The target is a DUF4279 domain-containing protein from Comamonas.

Target sequence: MLISVQIFMQGDSLHPQEITEQIGISPTYAYAMGEKWMTGQGAIRSRPTGLWRWGISDEYDDAALISIVKRFCQPLSLCACSISEISGVERTWIDIFICKEMAEGDSSEVAFNLDSVSLKALCALNLPLEFTTSVIRAKS

Starting binder sequence: MTDEEILKEIIEAFTGKTPKDAIKEAFKILKENDLYYKEIFDILVTQAETSAVSAMRTLEALAEITGNELLRDVGEIIFDAQ

Co-folded model of the target and the binder:
């Protein structure tokens, strides 16, 4: 089972390098509006808006989400700027992604937990929280 | 179809459609080319077909698990089109 906690920032006037400097964290993935990228087949595409995203990913166990949330929130809590009010950023949110690989006979239920310390750390960021879950089965 | 032809059709699906309808068409194209992960996605496919974030994150995970980087490109296209 894969689990990650990521922050997403989007905006037409988003400046990835300025965000990196203000937050003091190198992004997992970032681009400005109009930036070019190439598909694996060589097609050139232009980004319709800017993005800055960063997060922590790990293999899921009983305490994995609590551990990831602590590692995620700590560097963001040290940021001198208001993360929700960065210039050029129109939307900021936290995505908790959980991907369960389902074996034969397994329940499709996805279960996870957070303790009060982790919930307070997320709350202190003052950002929307979204959950994305996927259940996948390996091909036979 | 070749990977290039599949990607072209998915890109074109975002012409004249709402993002939600285009995402549904993209998954239909993947299904028709044996890249639809019905055996893999049966429970959460509806969520992935209705949310660009969910679709992109799911396709990222699948690209990592299978090594099929076409899926990562499809996720990028879907996310960009939201």
């Amino acid at each position: 089972m894969l689990i990650s906690v990521q922050i997403f920032m989007q905006g037409d006037s988003l400046h990835p390098q300025e965000i990196t400097e203000q937050i003091g964290i190198s992004p997992t993935y970032a681009y400005a509006m109009g930036e070019k990228w190439m598909t694996g087949q060589g097609a050139i595409r232009s980004r319709p808006t800017g993005l800055w995203r960063w997060g922590i990913s790990d293999e899921y166990d009983d305490a994995a989400l609590i551990s990831i949330v602590k590692r995620f929130c700590q560097p963001l809590s040290l940021c001198a700027c208001s993360i929700s009010e960065i210039s050029g950023v129109e939307r900021t949110w936290i995505d908790i992604f959980i991907c369960k690989e389902m074996a034969e006979g397994d329940s499709s239920e996805v279960a996870f937990n957070l303790d009060s310390v982790s919930l307070k750390a997320l709350c202190a960021l003052n950002l929307p929280l979204e959950f994305t879950t996927s259940v996948i089965r390996a091909k036979s | 179809m070749t990977d290039e032809e599949i990607l072209k059709e998915i890109i074109e699906a975002f012409t004249g459609k709402t993002p939600k309808d285009a995402i549904k068409e993209a998954f239909k194209i993947l299904k028709e080319n044996d890249l639809y992960y019905k055996e893999i996605f049966d429970i959460l496919v509806t969520q992935a077909e209705t949310s660009a974030v969910s679709a992109m994150r799911t396709l990222e995970a699948l690209a990592e698990i299978t090594g099929n980087e076409l899926l990562r490109d499809v996720g990028e296209i879907i996310f960009d089109a939201q």

Every structure and outcome described here is computed, and none rests on a binding measurement.

Trial 1, V53→A in helix 4 of the binder, is predicted to be advantageous. Valine grazes target W93, D95 and T132, while alanine lightly meets W93 and E130. Elsewhere, binder Q47 gains a hydrogen bond to target S134, and binder Y37 settles against target R137 and A138. The smaller side chain may let the binder seat more closely. The edit is kept, and this design becomes the parent, the running best on which edits are made.

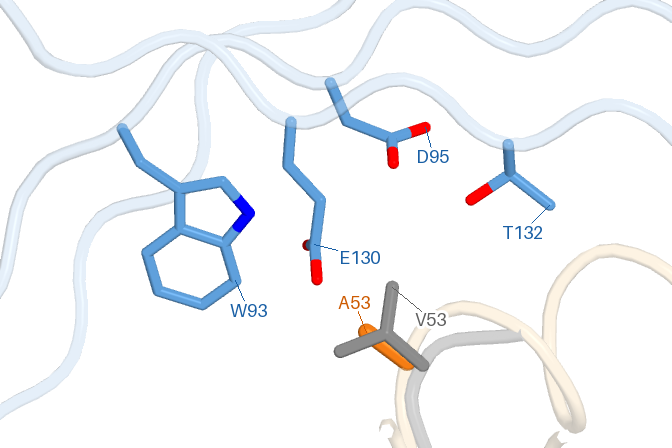
V53→A beside target W93, D95, E130 and T132, with the old side chain gray, the new one orange and target residues blue. Here and below, any dashes link polar atoms that lie close in one sampled model; the text counts only contacts that most of the models share.

Trial 2, R57→I in helix 4, is predicted to be tolerated, with no clear change. Arginine forms a hydrogen bond with target S4 and a salt bridge with D95, and rests on F97, but lies near the target's positively charged R53. Isoleucine sits against target F8, D95 and F97. Nonpolar contact and relief of repulsion may offset the lost polar bonds. The parent keeps R57.

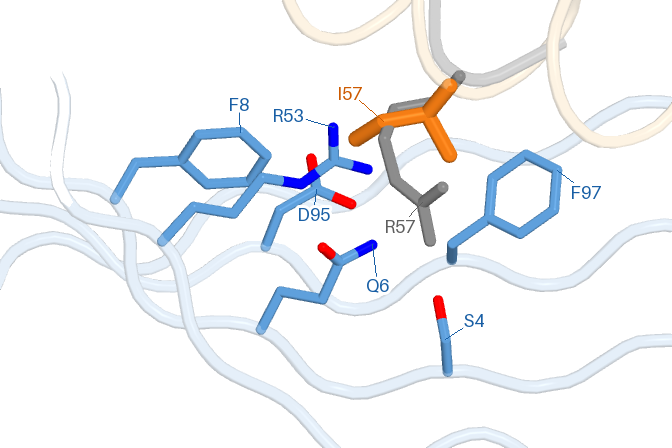
R57→I with target S4, F8, R53, D95 and F97.

In trial 3, D3→N in helix 1 scores above the parent. Aspartate hardly reaches target Q41, whereas asparagine lies against it, suggesting that a neutral amide suits this glutamine better than a charge does. N3 is carried forward.

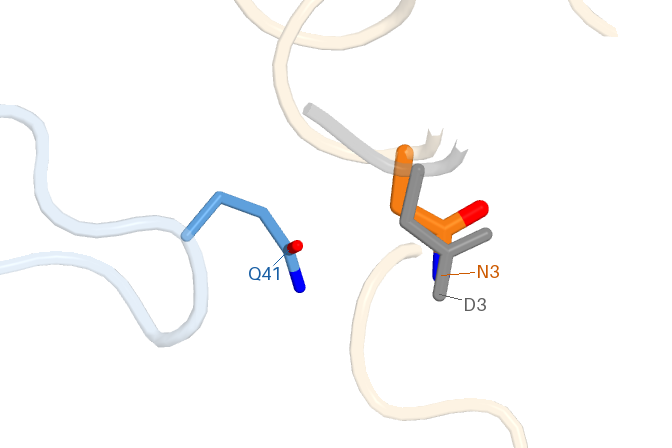
D3→N beside target Q41.

Trial 4 makes Y37→R in a binder loop, and predicted binding is stronger. Tyrosine contacts target A138; arginine hydrogen-bonds to that residue's backbone and lies along R137 and K139. Neighboring binder Y36 also gains contact with target I136 and R137, including a hydrogen bond to the R137 backbone. A long hydrogen-bond donor may help secure this end of the target despite the positive charges there. R37 joins the parent.

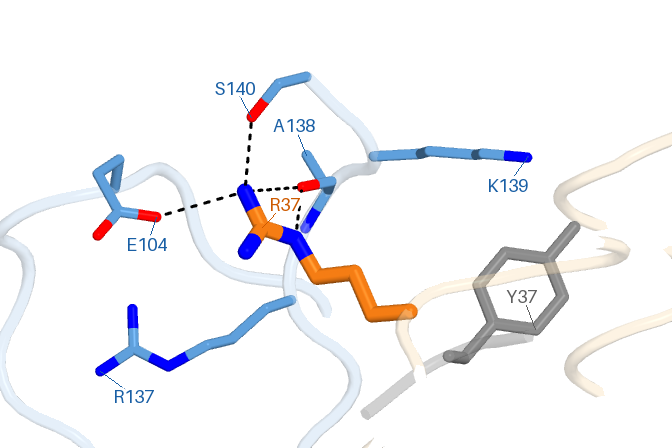
Y37→R with target R137, A138 and K139.

Trial 5, R57→Y, is predicted to be severely damaging. The variant cannot be placed reliably on the target, so no new contacts can be compared with arginine's bonds to target S4 and D95. Since isoleucine is tolerated here, the bulky, rigid ring is a likelier cause than the loss of charge. The edit is dropped.

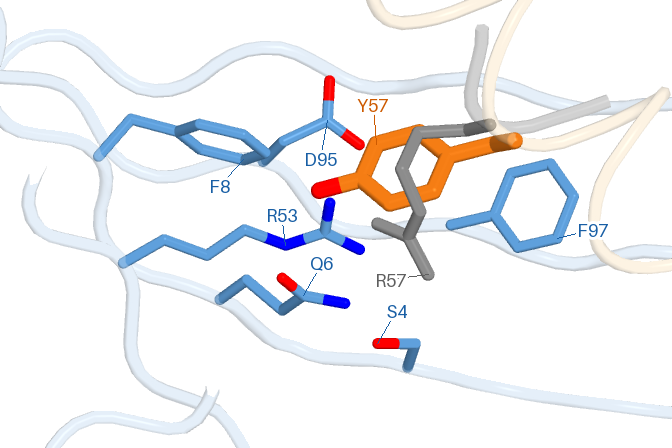
R57→Y with target S4, R53, D95 and F97.

In trial 6, I65→R in helix 4 scores about level with the parent. Isoleucine touches target E101 and I136, while arginine forms a salt bridge with E101 and leaves I136. The charge pair appears to repay the lost hydrophobic contact and no more, and I65 stays.

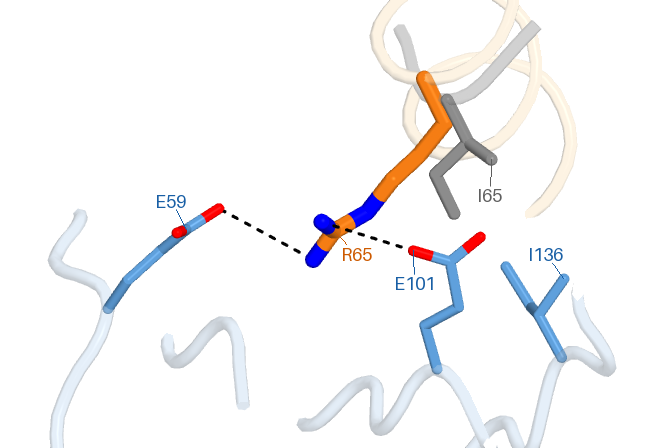
I65→R near target E101 and I136.

Trial 7, S54→N in helix 4, scores far below the parent. Serine hydrogen-bonds to target T132; asparagine still touches it but loses the bond. Binder Y36 also comes away from target I136 and R137. The site probably favors a short hydroxyl whose geometry the larger amide cannot match. S54 is retained.

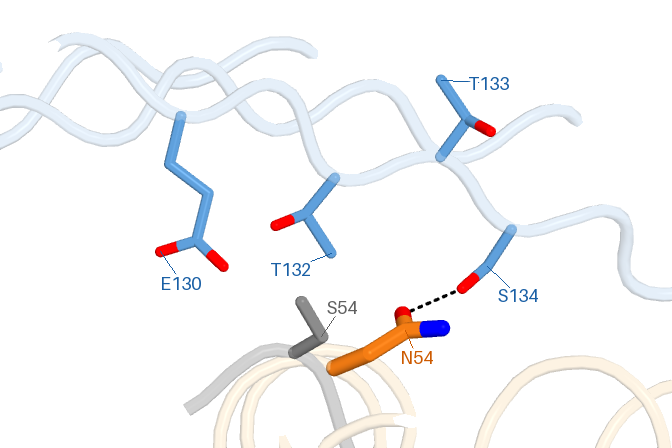
S54→N beside target E130, T132 and S134.

With E76→D in helix 5, trial 8 gives weaker predicted binding. Glutamate lies against target Y29 and W37 and forms a salt bridge with R47. Aspartate keeps only the W37 contact. The charge is the same, so the loss likely comes from a reach shorter by one methylene. The parent is unchanged.

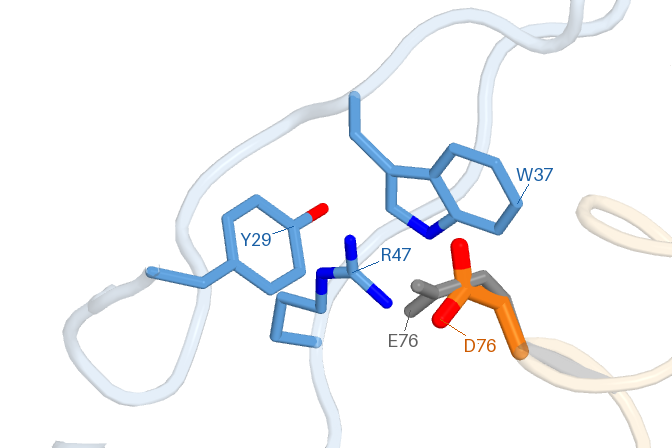
E76→D with target Y29, W37 and R47.

Trial 9, T66→Q in helix 4, is predicted to be advantageous. Neither side chain holds a lasting contact with the target, so direct contacts do not explain the gain. Binder I40, E69 and D73 pick up target I136, G40 and W37, respectively, while binder Y36 loses its hold on target I136 and R137. Glutamine favors helices more than threonine does and may act through the binder's own shape. Q66 is carried forward.

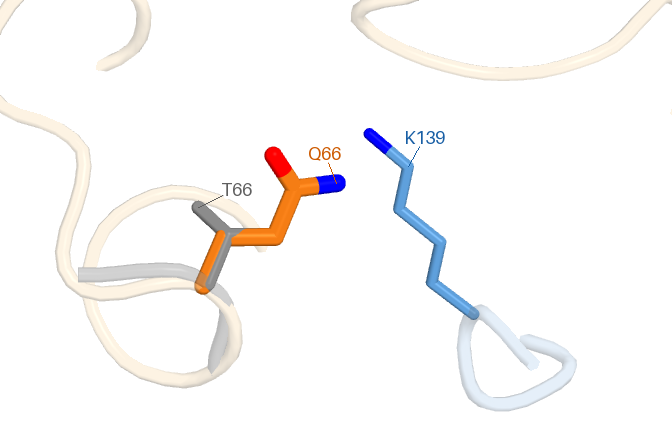
T66→Q shown with target K139.

Trial 10 introduces E76→P, and predicted binding is much weaker. Proline touches target W37 but gives up glutamate's hydrogen bond to Y29 and salt bridge with R47. It also lacks a backbone amide hydrogen and may distort helix 5, which could explain why it costs more than aspartate. E76 remains.

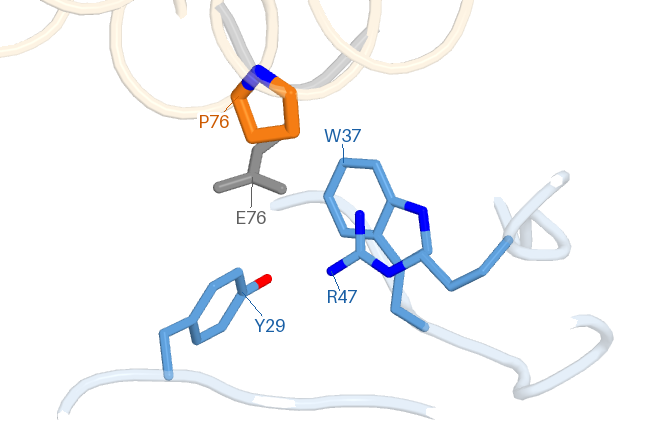
E76→P beside target Y29, W37 and R47.

In trial 11, I43→K in helix 3 scores far below the parent. Isoleucine only brushes target S134 and V135, and lysine finds no stable partner. Binder I40 loses target I136, and binder I77 loses target W37. Such a slight direct contact hardly accounts for the loss; a charge here may disturb hydrophobic packing that positions the helix. The edit is discarded.

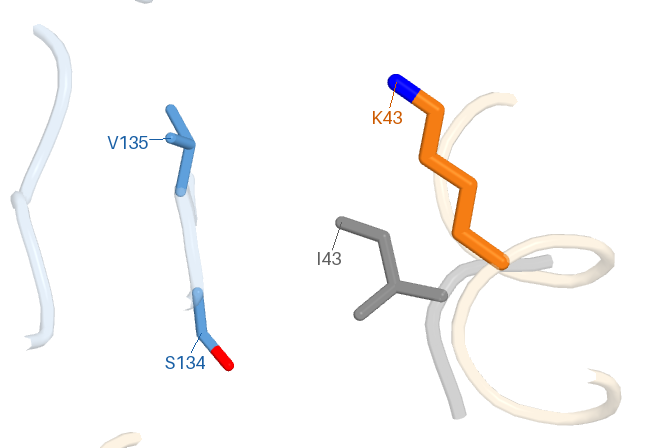
I43→K near target S134 and V135.

Trial 12, A61→I in helix 4, is predicted to be strongly damaging. Alanine fits against target F97 and C99, and isoleucine keeps these while reaching L2. However, binder S51 loses its hydrogen bond to target E130, and binder M56 leaves target F8. The branched side chain may wedge the helix away from the target's strands. The parent keeps A61.

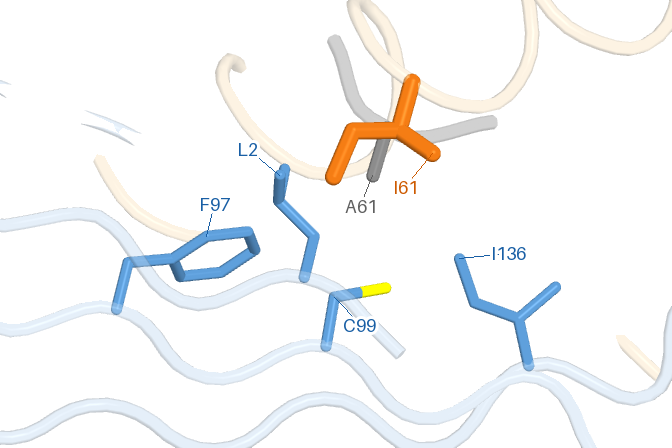
A61→I with target L2, F97 and C99.

Trial 13 makes Q47→E in helix 3, and predicted binding is far weaker. Both side chains hydrogen-bond to target S134, but the variant loses the salt bridge from binder E39 to target R137 and the contact of binder E69 with target G40. The shapes are nearly identical, which suggests that a negative charge is poorly accommodated here. Q47 stays.

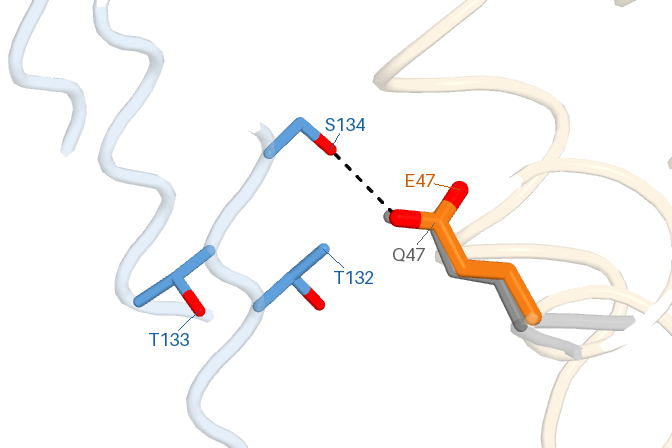
Q47→E beside target T132, T133 and S134.

In trial 14, E69→R in helix 5 is predicted to be tolerated, scoring about the same as the parent. Arginine preserves glutamate's contact with target G40 and adds a hydrogen bond to the backbone of target M38. The position seems to accept either charge, and the added bond brings no clear benefit. The edit is not kept.

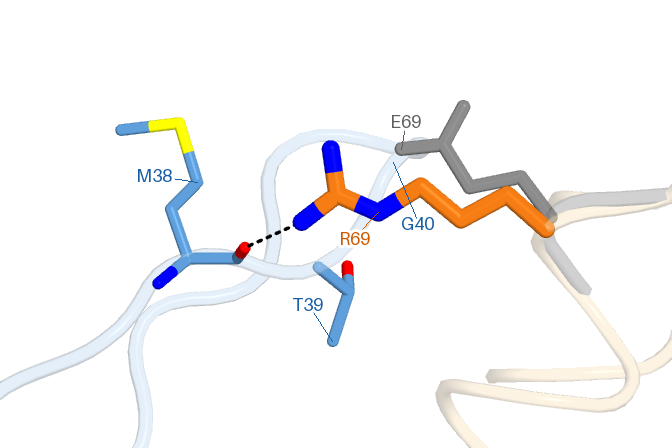
E69→R with target M38, T39 and G40.

Trial 15, R37→H in the binder loop, scores far below the parent. In this parent arginine only skims target S140, and histidine makes no persistent contact. That difference does not explain so large a loss, although histidine, like tyrosine, lacks arginine's flexible reach and dependable positive charge. R37 is retained.

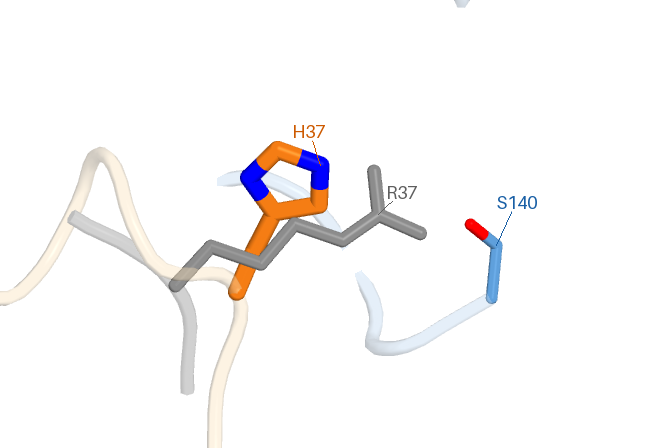
R37→H near target S140.

Trial 16, Q47→N, is predicted to be highly damaging. The hydrogen bond to target S134 survives, but binder E69 and D73 lose contact with target G40 and W37, respectively. The shorter amide may keep its bond only by shifting the binder. Together with the glutamate result, this suggests that both length and neutrality matter, and Q47 remains.

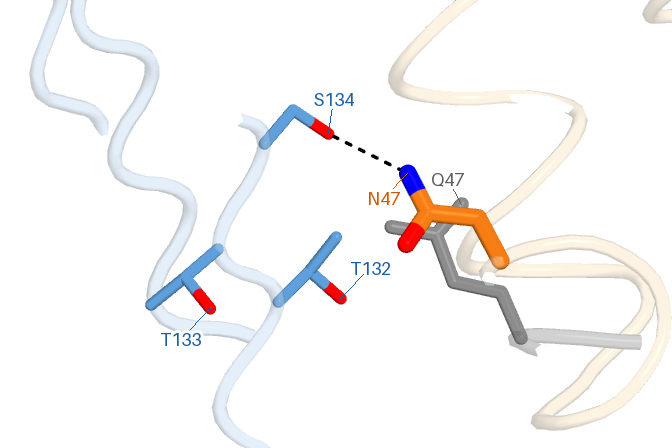
Q47→N with target T132, T133 and S134.

Trial 17, A53→V, restores the starting residue, and predicted binding is much weaker. Alanine's light contact with target W93 and E130 becomes an equally light one with W93 and D95. Binder S51 loses its hydrogen bond to target E130, binder S54 its close fit against target T132, and binder E39 its salt bridge with target R137. As in trial 1, extra bulk here appears to hinder seating. A53 stays.

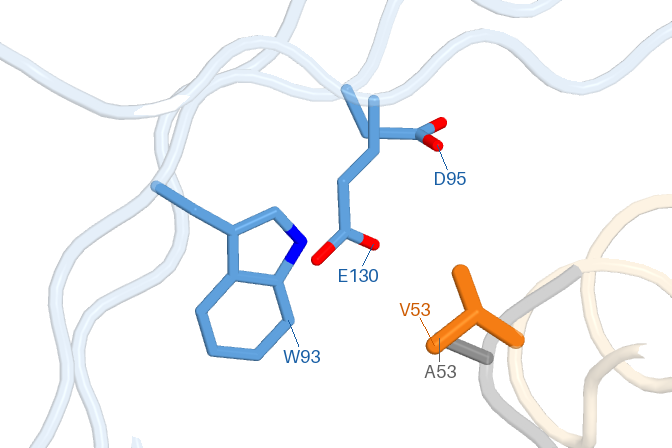
A53→V beside target W93, D95 and E130.

The best design is the one from trial 9, which carries V53→A, D3→N, Y37→R and T66→Q. It scores far above the starting design, and its interface is predicted with confidence.

Final binder sequence: MTNEEILKEIIEAFTGKTPKDAIKEAFKILKENDLYRKEIFDILVTQAETSAASAMRTLEALAEIQGNELLRDVGEIIFDAQ

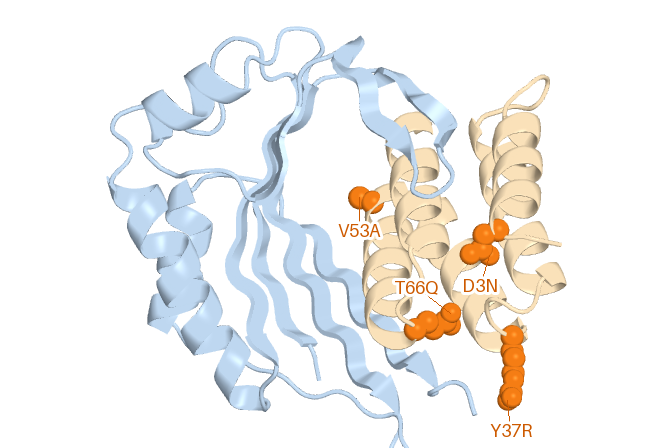
The final complex, with the target pale blue, the binder pale orange and the side chains that differ from the start as orange spheres.

The predictions favor a binder that lays helix 4 close against the target's strands, with small side chains at binder positions 53, 54 and 61: alanine near target W93, serine bonding to T132, and alanine against F97 and C99. On one flank, they favor a neutral, full-length glutamine at binder position 47 for target S134. On the other, they favor a glutamate at position 76, long enough to reach target Y29 and R47. Untested contacts also contribute to the modelled interface, including binder F79 against target F8, L51 and W93, and salt bridges from binder E60 and D80 to target R53 and R47, respectively.

Around this core, the predictions prefer binder N3, R37 and Q66. There is some latitude at binder positions 57 and 65, which each take arginine or isoleucine, and at 69, which takes glutamate or arginine. They disfavor added bulk at 53, 54 or 61, tyrosine at 57, histidine at 37, lysine in place of I43, a shorter or acidic side chain at 47, and aspartate or proline at 76.